# Side-chain replacements in a minibinder for adenosylcobinamide kinase

A lone histidine stands among the leucines and valines of a site on bacterial adenosylcobinamide kinase, between an arginine-bearing helix and a proline-rich tail. All structures and binding changes here come from computation rather than laboratory measurement.

Target sequence: MRTLILGGVASGKSRLALDLALKAPPPRIFVATAEPLDQEMAEKIARHRRERGSAFRTVEEPLNLARVLRGLSGATVVVDCLTVWLGNLFHYQRQVEREIQELVDTVRDFRGRLILVSNEVGFSTLPPDPLTRRYVNLLGRLNRRLARSCQEVLLVVAGHVLPLKPLPERP

Starting binder, 71 residues: SDENVRYVAIIIIDNYVVVIYDKGDKEWEIILYLADEGGKIKQVEAVTVKEDTEDEAVEDGKKVYEEYMAQ

Each variant is made from the best design so far, called the reference, and compared with it. Replacements are always in the binder.

## D36E

Q: Claim: the D36E variant and the reference are predicted to bind about equally. True or false?

A: True, so the reference stays. On binder strand 3, D36 has no steady target contact, and the longer glutamate only grazes target H160.

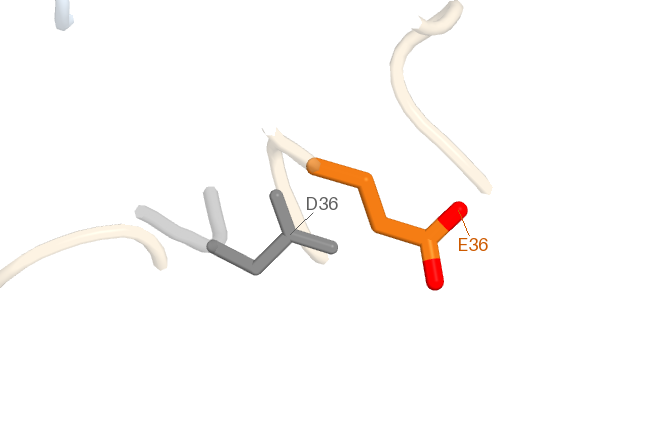
D36E, with no target residue near enough to draw; close-ups show old side chains in gray, new ones in orange and target residues in blue. Here and below, any dashes link polar atoms that lie close in one sampled model; the text counts only contacts that most of the models share.

## A35L

Q: Describe the change in predicted affinity resulting from A35L.

A: Predicted affinity rises, and L35 is carried forward. On strand 3, alanine only brushes target A158, whereas leucine packs against target V157 and H160, probably filling space beside them. Binder I12, V17 and Y21 also gain packing on target V157, L162 and L164, respectively.

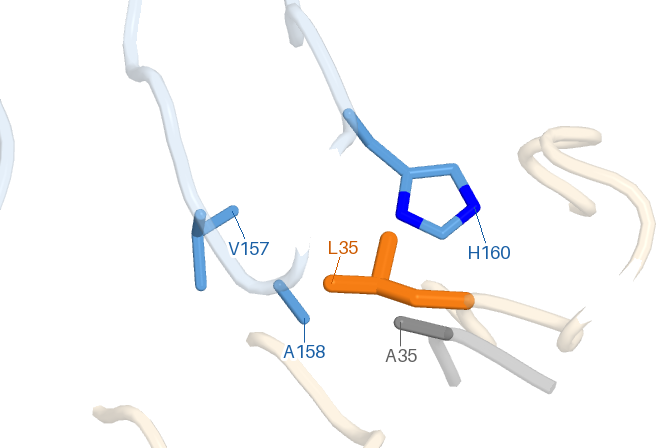
A35L with target V157, A158 and H160.

## L35T

Q: Is L35T expected to leave the target bound more firmly than the reference does?

A: No, less firmly, so L35 stays. Threonine merely skims target V157, A158 and H160. It seems too short and polar to reproduce leucine's packing.

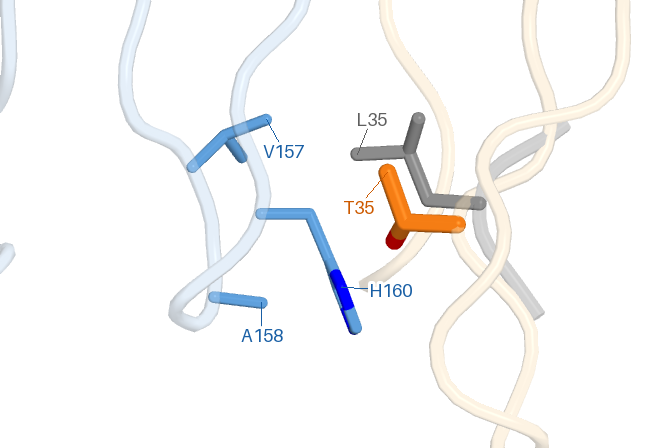
L35T beside target V157, A158 and H160.

## R6H

Q: Does the R6H variant show enhanced predicted affinity over the reference?

A: Yes, and it becomes the reference. On strand 1, both residues lie against target R148, but the mostly neutral histidine likely relieves repulsion between two arginines. Two starting contacts with target R144 also return: binder V8's backbone hydrogen bond and binder E54's salt bridge.

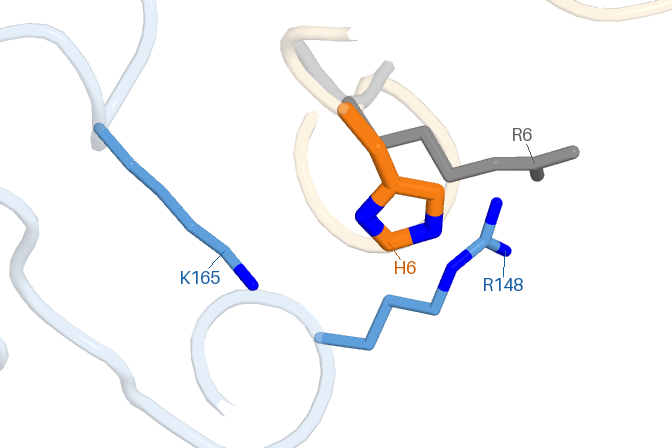
R6H with target R148 and K165.

## Y33M

Q: Claim: Y33M leaves predicted binding about the same. True or false?

A: False; predicted binding is far worse, and Y33 stays. Both side chains reach target L162 from strand 3, so the contacts do not explain the drop. The broad, rigid ring may provide support that flexible methionine cannot.

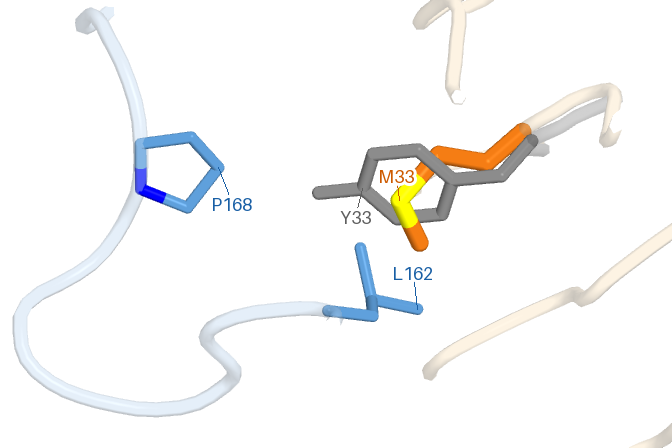
Y33M with target L162 and P168.

## I41M

Q: How does predicted affinity change with I41M?

A: It falls, so I41 remains. On strand 4, isoleucine rests against target H160 and L162, while methionine keeps only L162. Binder I12 and L35 also lose target V157, suggesting that the branched side chain steadies the surrounding cluster.

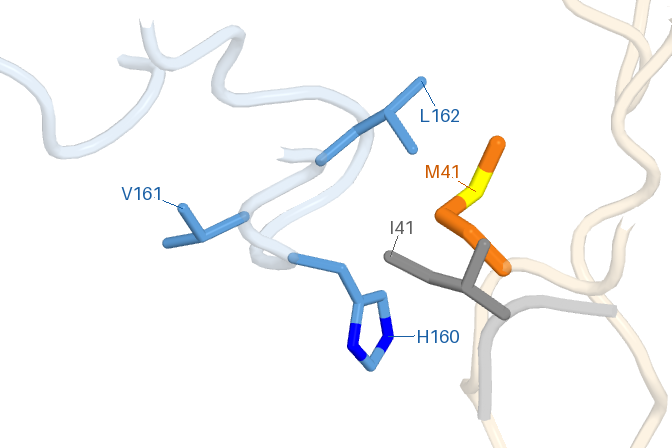
I41M beside target H160, V161 and L162.

## I10H

Q: Would you expect I10H to hold the target more firmly than the reference does?

A: No, the modelled hold is far weaker, and I10 stays. This strand 1 isoleucine contacts target E120 and L164. Histidine hydrogen-bonds to E120 and trades L164 for target L155. Meanwhile, binder Y7 and V8 lose target R144, and binder E29 loses its salt bridge to target R170. The new bond apparently cannot repay the cost of placing a polar ring among leucines.

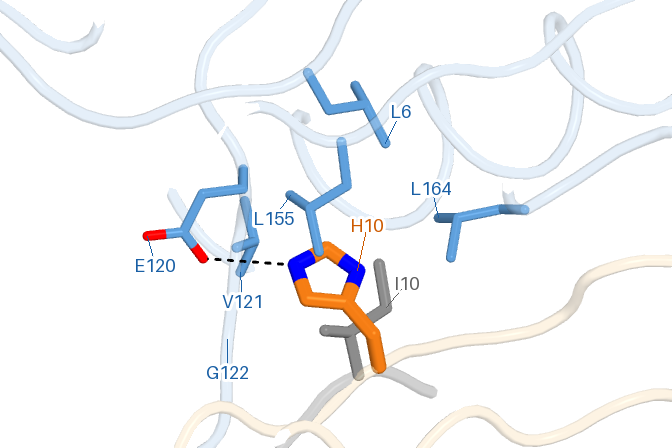
I10H among target residues including E120, L155 and L164.

## V17M

Q: Does V17M enhance computed affinity over the reference?

A: No, it is greatly diminished, and V17 stays. Valine on strand 2 sits against target L162. The variant cannot be placed reliably on the target, so crowding by the longer methionine is only a possible explanation.

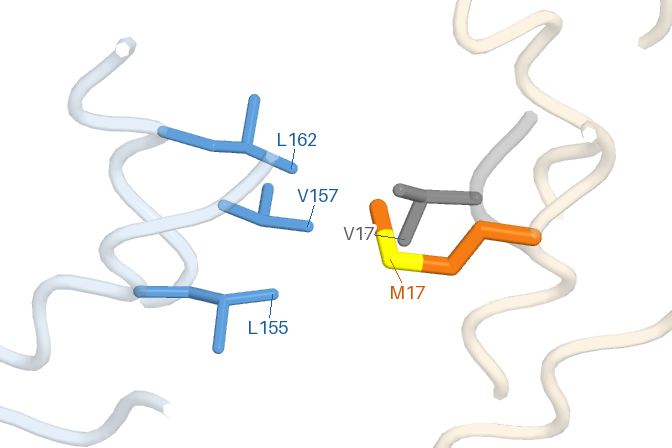
V17M with target L155, V157 and L162.

## I10R

Q: Claim: the I10R variant matches the reference in predicted binding. True or false?

A: False; it fares far worse, and I10 is retained. Isoleucine meets target E120 and L164, but the arginine complex is too uncertain for contacts to be read. As with histidine, a polar group may be unwelcome here despite the nearby glutamate.

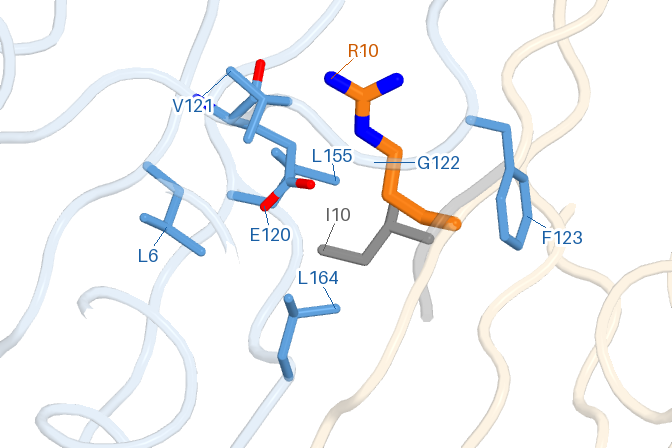
I10R among target residues including E120, F123, L155 and L164.

## T48Q

Q: Describe the effect of T48Q on predicted affinity.

A: It holds steady, and the reference stands. Threonine on strand 4 hydrogen-bonds to target R170, while glutamine makes no lasting contact. That bond appears to contribute little.

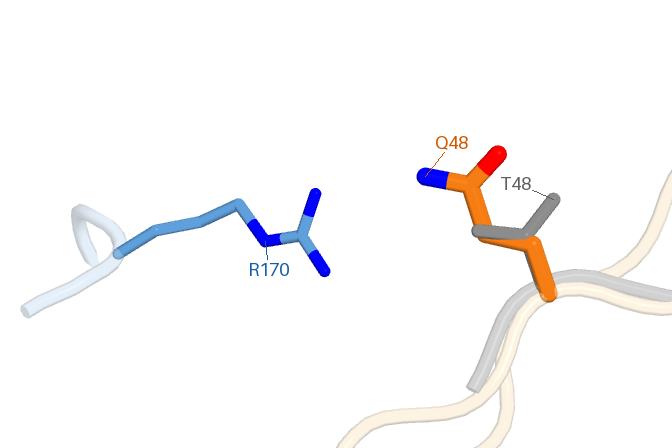
T48Q with target R170.

## A46R

Q: Is the target predicted to be bound more firmly with A46R?

A: Yes, far more firmly, and R46 joins the reference. Alanine on strand 4 hardly reaches target R170. Arginine lies against it and hydrogen-bonds to the backbone of target P168 and E169, while binder Q43 gains a bond to the E169 backbone. These bonds to the tail plausibly outweigh the repulsion from R170.

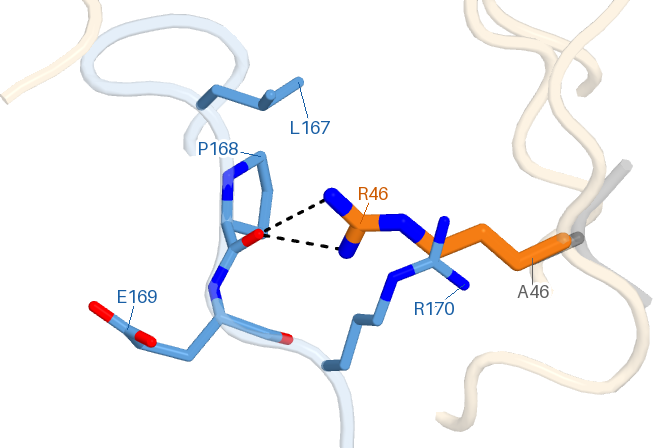
A46R beside target L167, P168, E169 and R170.

## Y7Q

Q: Does the Y7Q variant show enhanced modelled affinity?

A: No, sharply diminished, so Y7 stays. From strand 1, tyrosine packs against target L6, R144 and A147; glutamine contacts target V153 and L164 instead. The smaller, polar side chain probably cannot replace a ring that spans the target's strand and helix.

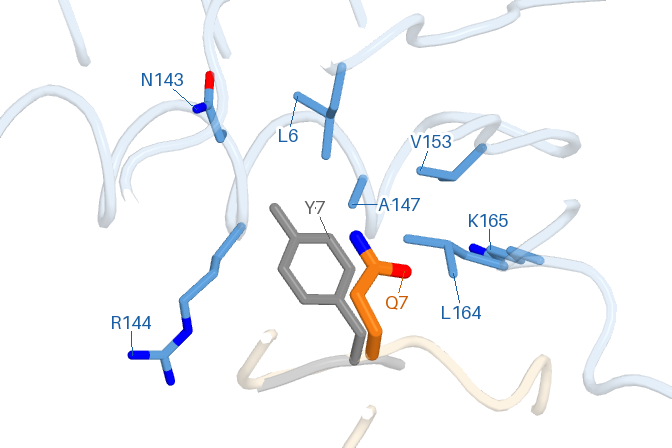
Y7Q among target residues including L6, R144, A147, V153 and L164.

## G39Q

Q: Claim: G39Q and the reference are expected to bind about equally. True or false?

A: True, and G39 is kept. Glycine on strand 4 lightly touches target H160. Glutamine forms a backbone hydrogen bond to it, and binder L35 gains packing on target A158, but neither brings an evident benefit.

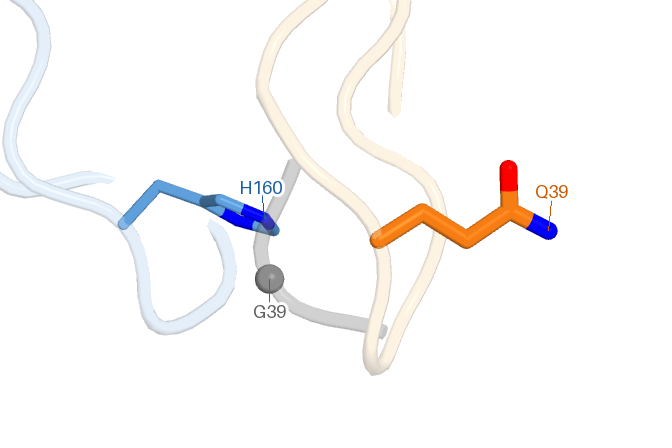
G39Q with target H160.

## Y33V

Q: What happens to predicted affinity with Y33V?

A: It falls, so Y33 remains. Valine, like tyrosine, contacts target L162. Both nonaromatic replacements suggest that the ring matters, though the contacts do not reveal why valine costs less than methionine.

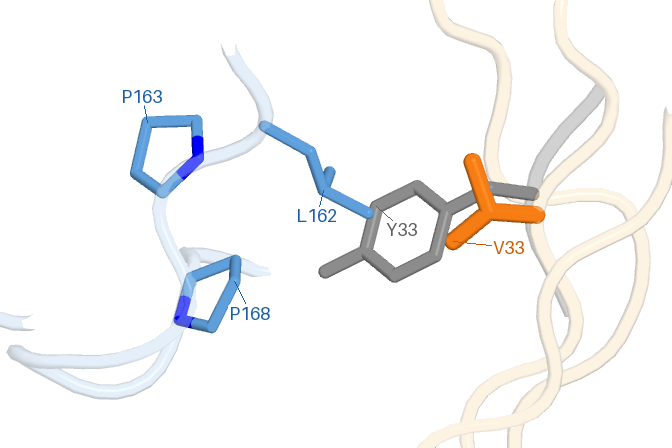
Y33V with target L162, P163 and P168.

## E29L

Q: Should E29L be expected to grip the target more firmly than the reference does?

A: No, about as firmly, and E29 stays. This strand 3 replacement exchanges a salt bridge with target R170 for packing on target L167. Binder I31 loses target P168, and binder R46 loses its bond to the backbone of target E169. The new nonpolar contact may offset these losses.

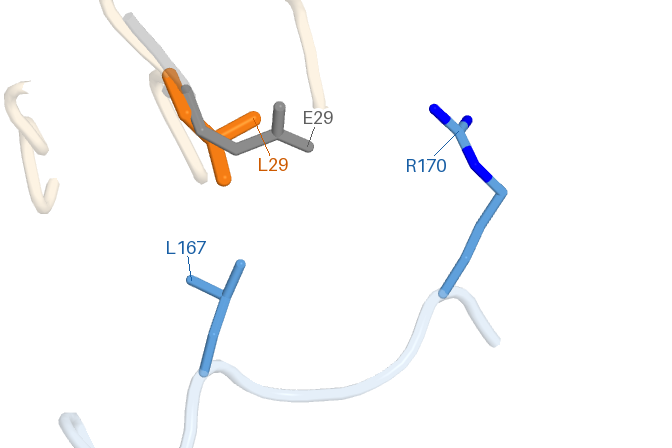
E29L with target L167 and R170.

## V5T

Q: Does V5T improve on the reference's predicted affinity?

A: No, it is comparable, and V5 stays. Valine and threonine have similar shapes, and both rest on target L167 from a binder loop, where a hydroxyl seems tolerated.

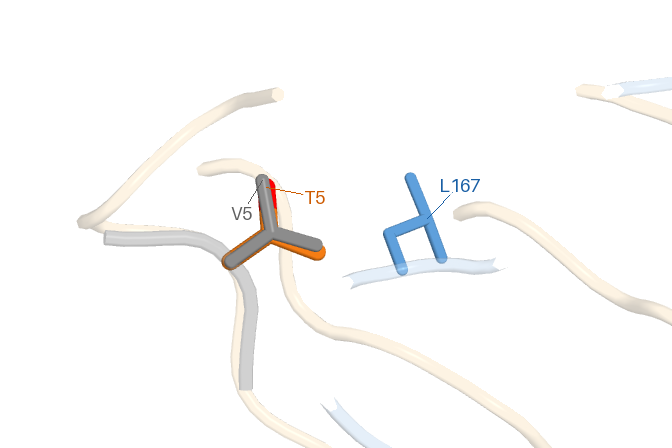
V5T beside target L167.

## V17F

Q: Claim: V17F makes little difference to computed binding. True or false?

A: False; computed binding is much worse, so V17 stays. Phenylalanine keeps valine's contact with target L162, and binder Y7 gains target V153. However, binder I12 and L35 lose target V157, and binder D36 loses a backbone hydrogen bond to target H160. Extra bulk may wedge the surfaces apart, which would also fit V17M.

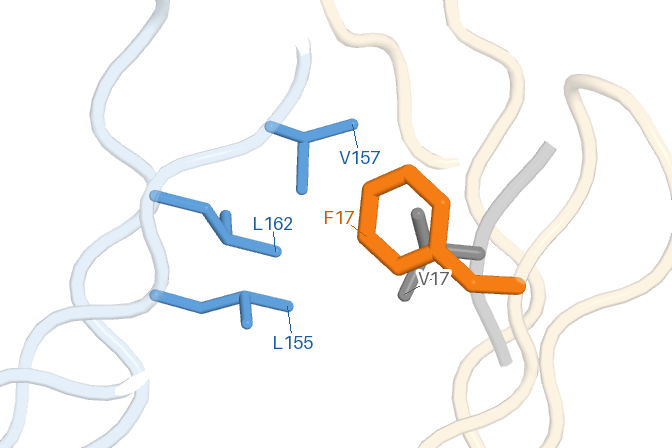
V17F with target L155, V157 and L162.

## R6H/A35L/A46R

The best design overall carries R6H/A35L/A46R. It is predicted to bind far better than the start, with a confidently modelled interface.

Final sequence: SDENVHYVAIIIIDNYVVVIYDKGDKEWEIILYLLDEGGKIKQVERVTVKEDTEDEAVEDGKKVYEEYMAQ

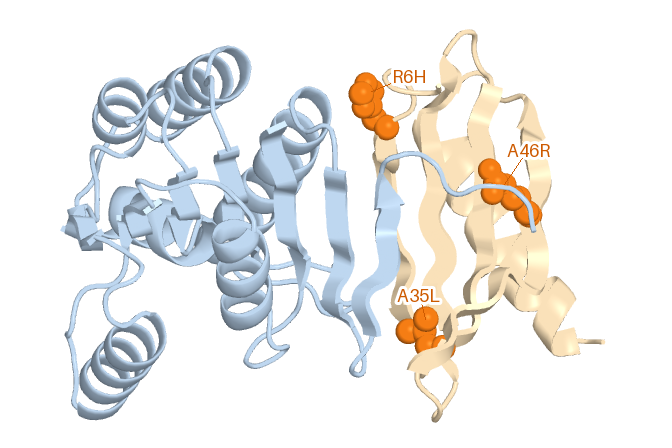
The whole complex, with the target in pale blue, the binder in pale orange and the R6H/A35L/A46R side chains as orange spheres.

## What this target wants

The predictions favor a closely fitted nonpolar core against target V157, H160, L162 and L164. On the binder, that means isoleucine at 10 and 41, compact valine at 17, leucine at 35 and an aromatic ring at 33. Binder Y7 extends this packing to the target helix. At the edges, they favor histidine over arginine at binder position 6, beside target R148, and a long hydrogen-bond donor such as arginine at 46 to reach the tail's backbone.

Binder positions 5, 29, 36, 39 and 48 tolerate the replacements tried. The predictions argue against polar side chains at 10, added bulk at 17, a short side chain at 35, methionine at 41 and loss of the ring at 7 or 33.